The target is a response regulatory domain-containing protein from Novosphingobium.

Target sequence: MGQSCCPNDGCRVLVLDDEPLILLDLEFAVEDAGCVPLTALELAEALAIAESEHIVAAILDVSLAHGQTCAPVAKALAERGVPYVLHTGDLDRMDEAVRKLGGVLVPKPTPAAVVVSRALEGVTLRQGA

Starting nanobody, numbered sequentially along the chain: QVQLVESGGGLVQAGGSLRLSCAASGFTISRAAAGWYRQAPGKEREFVAAINSDGSRTYYADSVKGRFTISRDNAKNTVYLQMNSLKPEDTAVYYCAVYFSRYYDDEDAGNYWGQGTQVTVSS

This is the structural model for those sequences.
Amino acid sequence: MGQSCCPNDGCRVLVLDDEPLILLDLEFAVEDAGCVPLTALELAEALAIAESEHIVAAILDVSLAHGQTCAPVAKALAERGVPYVLHTGDLDRMDEAVRKLGGVLVPKPTPAAVVVSRALEGVTLRQGA
Amino acid sequence: QVQLVESGGGLVQAGGSLRLSCAASGFTISRAAAGWYRQAPGKEREFVAAINSDGSRTYYADSVKGRFTISRDNAKNTVYLQMNSLKPEDTAVYYCAVYFSRYYDDEDAGNYWGQGTQVTVSS
Repeated sequence: MGQSCCPNDGCRVLVLDDEPLILLDLEFAVEDAGCVPLTALELAEALAIAESEHIVAAILDVSLAHGQTCAPVAKALAERGVPYVLHTGDLDRMDEAVRKLGGVLVPKPTPAAVVVSRALEGVTLRQGA
Repeated sequence: QVQLVESGGGLVQAGGSLRLSCAASGFTISRAAAGWYRQAPGKEREFVAAINSDGSRTYYADSVKGRFTISRDNAKNTVYLQMNSLKPEDTAVYYCAVYFSRYYDDEDAGNYWGQGTQVTVSS
């Protein structure tokens, strides 16, 4: 299912994961889906992208280095109406604050193509509304 | 069956250079992210460098930025690590890894590791 992404360009998809090989695997899957990945290894970088770039979807690792979570990025995206996936290895321990952010929960490991597909479903739903 | 074989390790004096190679078989590396990790005696394995499938994106640990360069030659199914300005603290067994999760039919989705190659940097 090919939905039109951004006006004039391909769809930009933010990908945040502090594990470099996972980040690069997801980057490939975003490109394979015909989208443009904007990748970040750490919270500050992802937040800057979420606040300054036009993105249509995001894939957010929940637990990051130094005890941080993706919550600030998810909040920024929600304020802009951007759908996102929460890509997590710890569904049982997920903080109530993170659960309240919304977004689609996708456990680790899930094949990268499936993770990307789940993120892009949010774009389709917004367009079809 | 996926196999990763590292080579190019050895003994080198501080300030010297080595180039590590990682040859993959049983798997077409051009569809996978690849990287290098290292483990010094008595320490945890640590990340060194990573490269995406077409080589357009790289990441490095802070301790090796500016000194090490990861690259890949997909036609040869091989990943490289050029190590310059080597320091004694770079002494470790270096492991090649690929992350394989593209197809669900592999029970061991995740990192696949080589056997490692020893790098020893003398002062």

Every structure and every change in binding we discuss is computed, and none is measured.

We begin with the nanobody replacements I51Y and Y99K. In this variant, the predicted bond with the target is weaker than in the reference, our best design so far, which here is the starting sequence. Y99, in CDR3, lies against I22 and D25 on a target helix, while I51, in CDR2, only grazes target L24. Lysine could pair with D25, but it gives up the broad aromatic face, which may matter more. The variant has no reliable placement on the target, so that remains an inference, and we keep the reference.

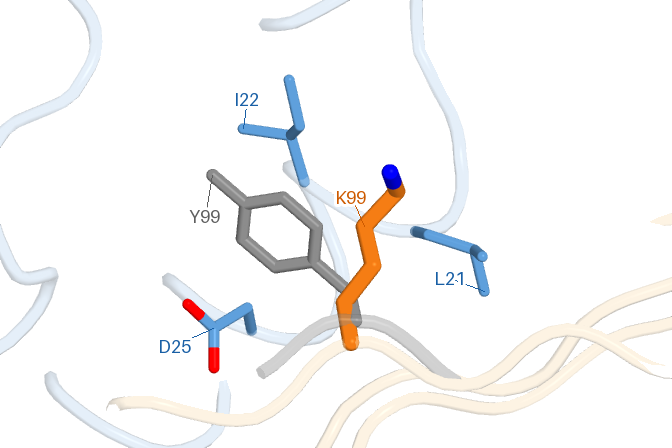
Y99K is laid onto the reference pose near target L21, I22 and D25, with the old side chain gray, the new one orange and target residues blue. Each close-up shows one of several predicted models, with close polar atoms joined by dashes; the text counts only contacts that most of the models share.

Next come A50D and A97W. The computed binding call for this pair is a large loss. In the reference, A50 of CDR2 lightly touches target P20, L21 and L24, and A97 of CDR3 just reaches L21. No dependable pose emerges for the variant. A charge facing that nonpolar patch could be costly, and so could a tryptophan where a methyl group used to sit.

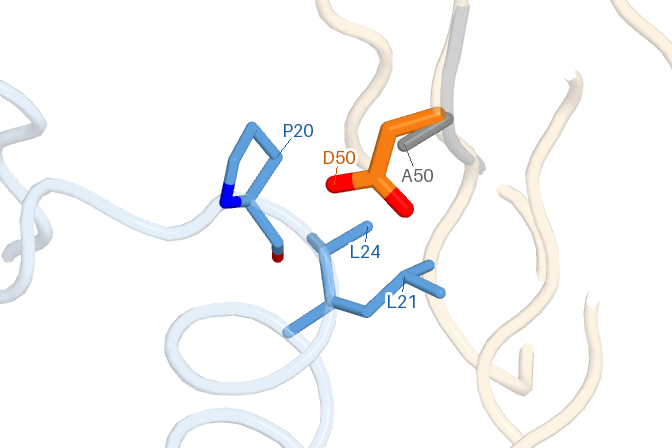
A50D is superimposed on the reference pose beside target P20, L21 and L24.

When we assess G35H with S101D, the design is predicted to bind far less strongly than the reference. G35, in CDR1, sits at the edge of target L21, and S101, in CDR3, hydrogen-bonds to target D25. The new arrangement is uncertain, but aspartate would put like charges together, and histidine may crowd the leucine.

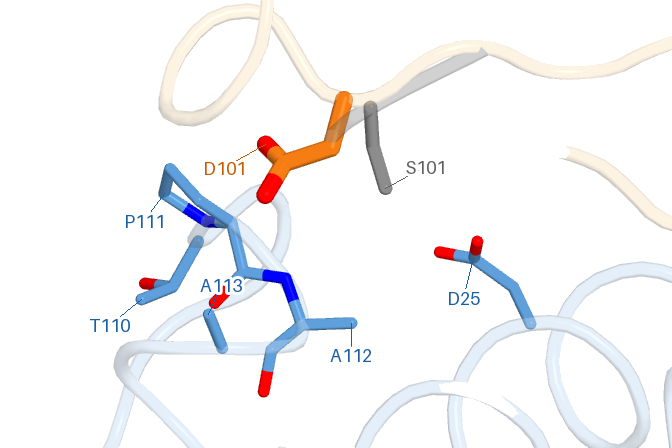
S101D is laid onto the reference pose near target D25 and the stretch from T110 to A113.

With R31V and R102S, the modelled complex holds about as tightly as the reference. Position 31, in CDR1, has no lasting target contact as either arginine or valine. In CDR3, position 102 trades a glancing touch on target F28 for one on P111. Neither arginine seems to contribute much, and we carry neither replacement forward from this design.

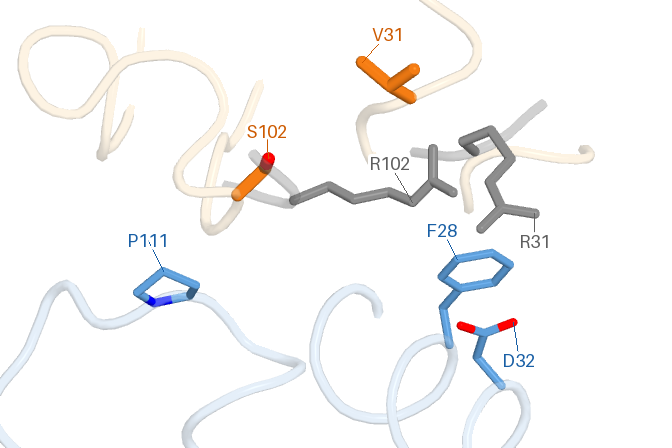
R102S and R31V are shown with target F28, D32 and P111.

Now look at S53D with Y59D, both in CDR2. The predicted call is that they reduce binding. Y59 rests on target L23, L24 and L41 and hydrogen-bonds to T39 on a neighbouring strand, whereas S53 only brushes F28. We have no trustworthy pose for the variant. Aspartate is probably too short and too polar to stand in for the tyrosine, and both new charges approach a helix that is already acidic.

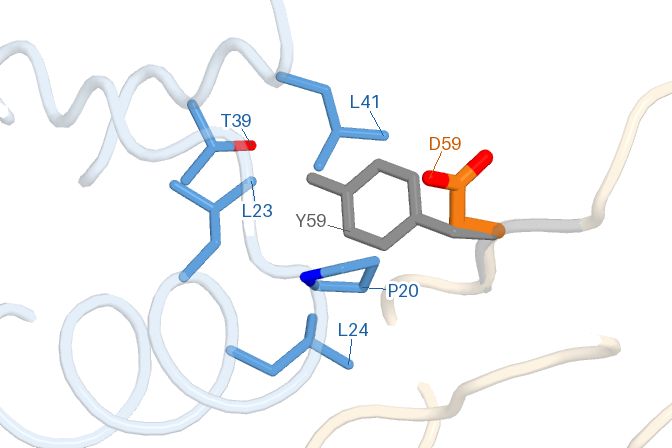
Y59D is overlaid on the reference pose among target P20, L23, L24, T39 and L41.

For the design carrying N52V and S101W, affinity is estimated to be lower than that of the reference. N52, in CDR2, makes slight contact with target L24, and S101 supplies the hydrogen bond to target D25. The variant cannot be placed with confidence. Tryptophan, like aspartate before it, removes the small hydroxyl at 101, which suggests a need for serine, though the branched valine may also fit poorly.

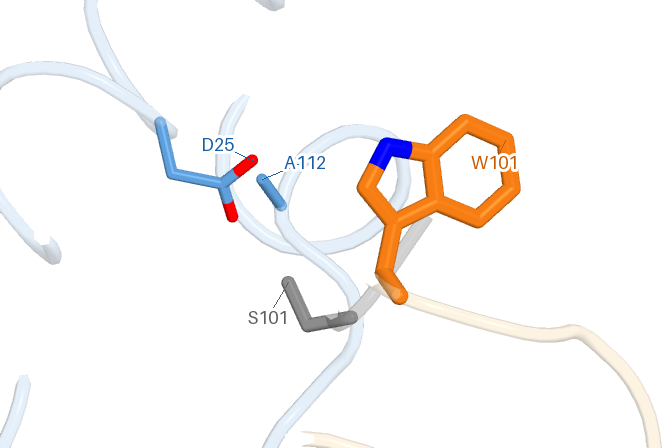
S101W is laid onto the reference pose next to target D25 and A112.

In the variant with A50L and A97G, the bond with the target is predicted to be weaker than in the reference. Leucine is chemically a match for target P20, L21 and L24, which A50 skims, yet no convincing pose results. Perhaps space at 50 is limited whatever the chemistry. Glycine at 97 also removes a light contact with L21 and may loosen the base of CDR3.

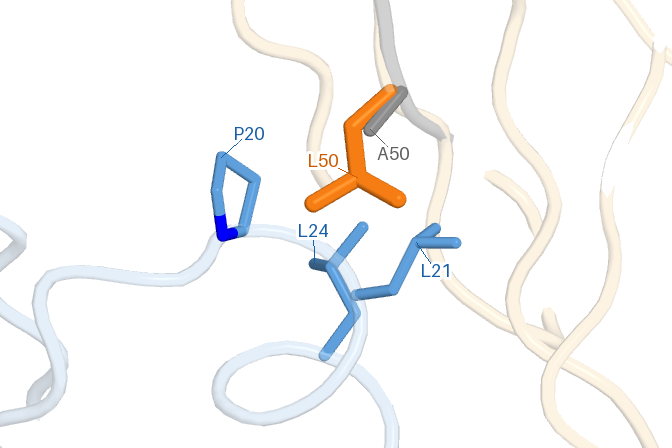
A50L is superimposed on the reference pose facing target P20, L21 and L24.

For N52F with R57M, the predicted binding call is a large loss. R57, in CDR2, lies along target E27 and forms a salt bridge with it. Methionine can offer that glutamate neither a charge nor a good hydrogen bond, and phenylalanine adds a ring where N52 already meets target L24. The variant's pose is uncertain, and either replacement could be responsible.

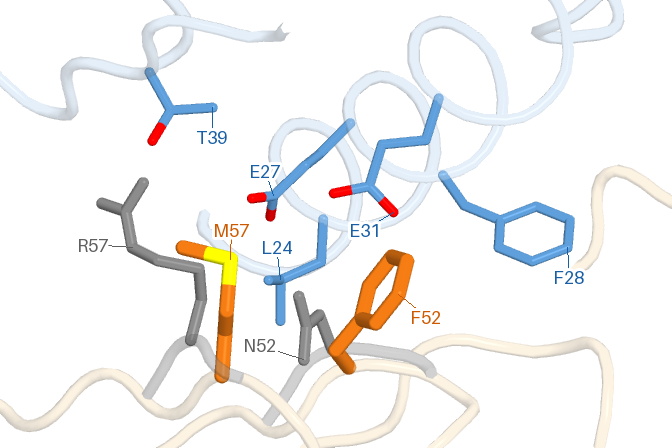
R57M and N52F are shown with target L24, E27, F28, E31 and T39.

We next assess S53R with R102S, and the design is expected to bind more strongly than the reference. Where S53 only brushed target F28, R53 lies against the ring and forms a salt bridge with target D25. Arginine suits such a spot, with a long stem for packing and a positive tip for the acid. S102 leaves F28 and lightly touches target T110 and P111. Since R102S made little difference alongside R31V, S53R is the likelier contributor, though it is not tested alone. Both are carried forward in the new reference.

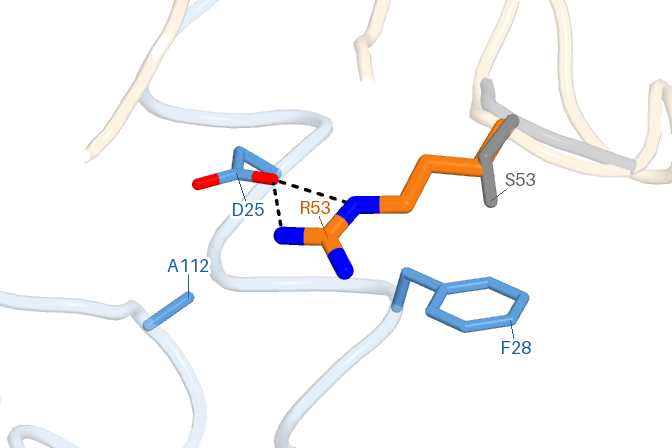
S53R is shown near target D25, F28 and A112, with the earlier binder laid onto the new pose.

With R57S and D108P added, the computed complex is tighter than the reference. R57 had salt bridges to target E27 and E31, and S57 has a hydrogen bond to E27 in their place. Position 108, in CDR3, makes no sustained target contact before or after. Elsewhere, Y59 settles onto target L23 and S102 onto P111, while R53 loses its bridge to D25 and Y103 comes off P111.

So the salt bridges at 57 are dispensable here, and their loss alone may not explain the R57M design. Proline could help by stiffening CDR3, but the contacts do not clearly account for the gain. This design becomes the reference.

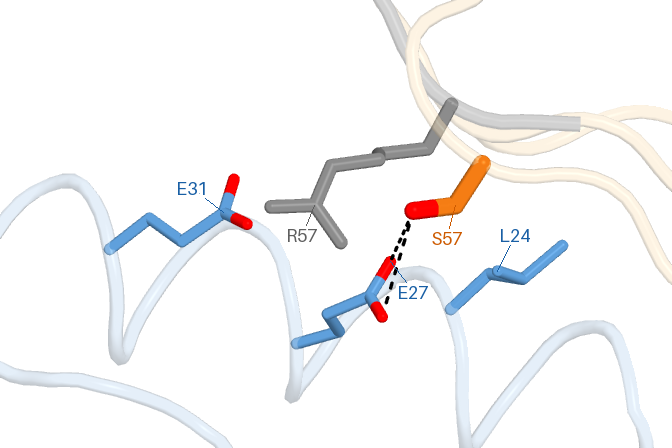
R57S is shown beside target L24, E27 and E31.

Now take A50I with R53W. The prediction is that they sharply reduce binding. In the reference, A50 skims target P20, L21 and L24, and R53 rests on F28. No reliable pose is found for the variant. Aspartate, leucine and isoleucine at 50 have now all appeared in designs predicted to bind worse, which points to a shortage of room, though the rigid tryptophan may share the blame here.

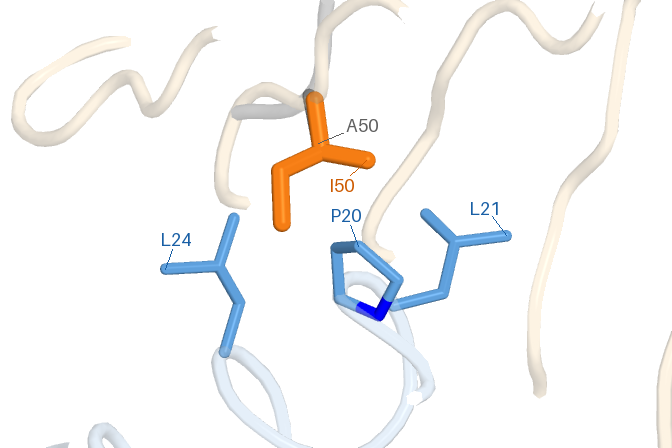
A50I is shown against target P20, L21 and L24.

For A33W with D54Y, the estimated affinity is far lower than that of the reference. A33, in CDR1, sits against target L21, and D54, in CDR2, against target F28. Both small residues are already in contact, so large rings may push the helix away. With the variant's placement unresolved, we cannot say which matters more.

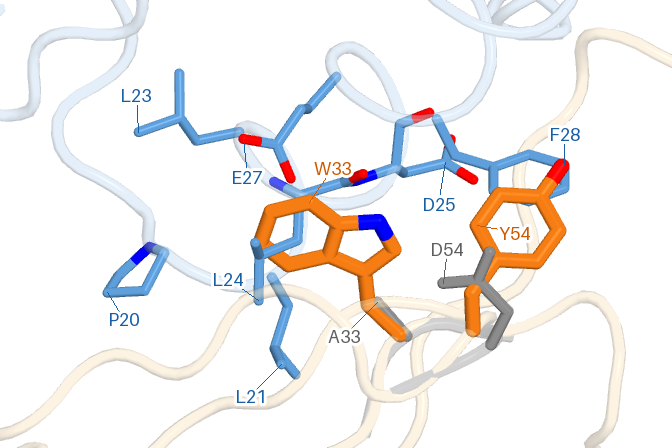
A33W and D54Y are laid onto the reference pose along the target helix from P20 to F28.

In the design with G35I and Y59T, the modelled bond with the target is much weaker than in the reference. Threonine keeps a hydroxyl, but probably cannot cover target L23, L24 and L41 or reach T39 as Y59 does. Isoleucine adds bulk where G35 borders target L21. Again, there is no dependable pose to check these readings against.

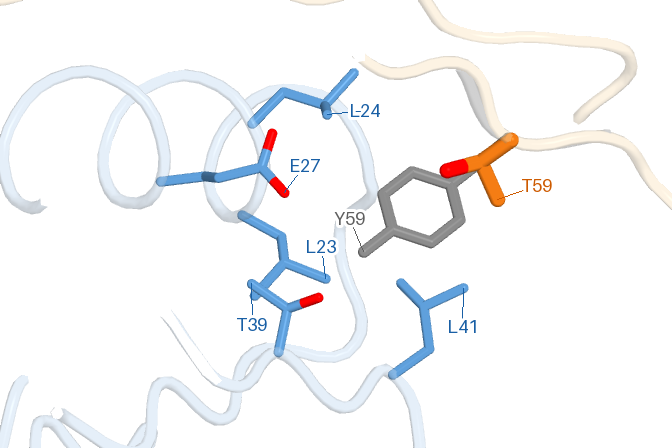
Y59T is overlaid on the reference pose near target L23, L24, E27, T39 and L41.

Pair G35I with I51T instead, and the computed binding call is a large loss. G35 and I51 have only light contacts, with target L21 and L24 respectively, and the variant has no settled placement. Every design that enlarges 35 fares badly, even this one with Y59 intact, so glycine may leave necessary room for L21. Threonine could also disturb the support that I51 gives CDR2.

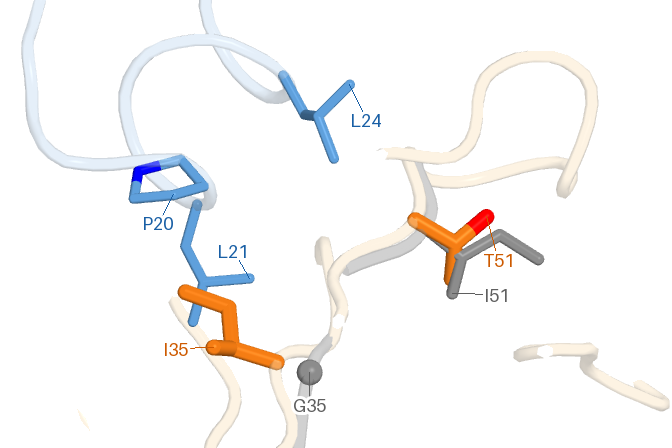
G35I and I51T are laid onto the reference pose near target P20, L21 and L24.

We then assess Y99R with S102R, and the design is predicted to bind far less strongly than the reference. R99 keeps the tyrosine's contacts with target L21, I22 and D25, and even adds a salt bridge to D25. But R102 has no lasting contact where S102 rested on target P111. Binder S101 also leaves P111, D54 leaves target F28, and A33 shifts from target L21 to L24.

The new salt bridge evidently does not make up for the rest. Together with Y99K, this suggests that a ring serves position 99 better than a flexible positive chain, although the lost packing on P111 may contribute too.

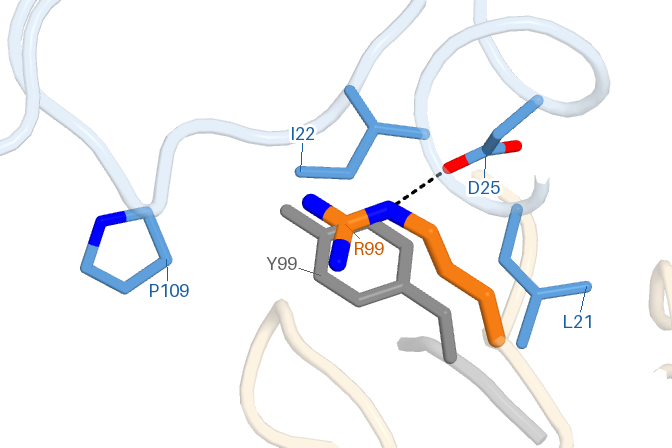
Y99R is shown with target L21, I22, D25 and P109.

With N52G and D105E, the complex is predicted to hold more tightly than the reference. N52 had come to press on target L24, and G52 only grazes it, while A33 gains packing on that leucine and D54 loses its contact with target F28. Position 105, in CDR3, has no stable target contact as either acid. Removing the side chain at 52 may let the helix settle closer to A33, which fits the losses in designs with valine or phenylalanine there, but we cannot exclude an effect of D105E. Both replacements are kept.

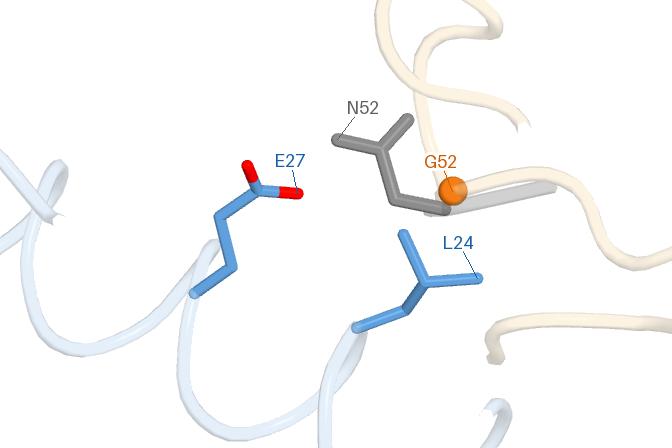
N52G is shown next to target L24 and E27.

That design is the best overall. It carries N52G, S53R, R57S, R102S, D105E and D108P, is predicted to bind far better than the starting nanobody, and has a confidently modelled interface.

Final sequence: QVQLVESGGGLVQAGGSLRLSCAASGFTISRAAAGWYRQAPGKEREFVAAIGRDGSSTYYADSVKGRFTISRDNAKNTVYLQMNSLKPEDTAVYYCAVYFSSYYEDEPAGNYWGQGTQVTVSS

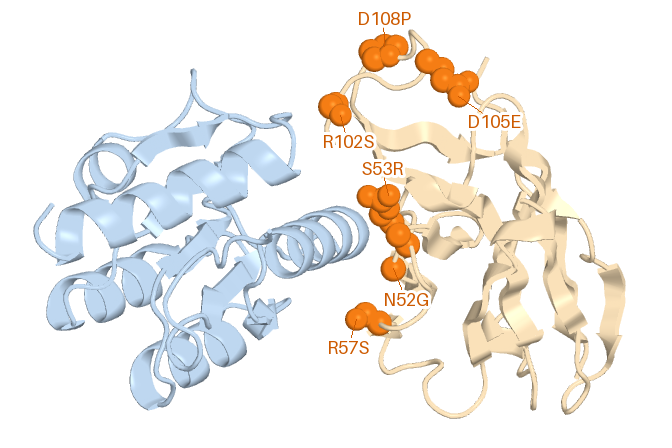
The whole final complex has the target in pale blue, the binder in pale orange and the side chains that differ from the start as orange spheres.

What, then, does this target want? The predictions favor aromatic side chains along its helix: Y59 over target L23, L24 and L41 with a hydrogen bond to T39, Y99 over L21, I22 and D25, and framework F47 on P20. Close to target L21 and L24, they favor small residues, namely A33, G35, A50 and G52, and at 53 an arginine resting on target F28.

For the helix's acids, they favor short hydrogen-bond donors, S57 for target E27 and S101 for D25. S101 also bonds to the backbone of target A112 and joins S102 against P111, while binder A109 rests on target P109.

Because the replacements come in pairs, these preferences are inferences. With that caution, the predictions argue against adding bulk at the small positions, giving up either tyrosine, placing acids at 50, 53, 59 or 101, or trading packing for a salt bridge.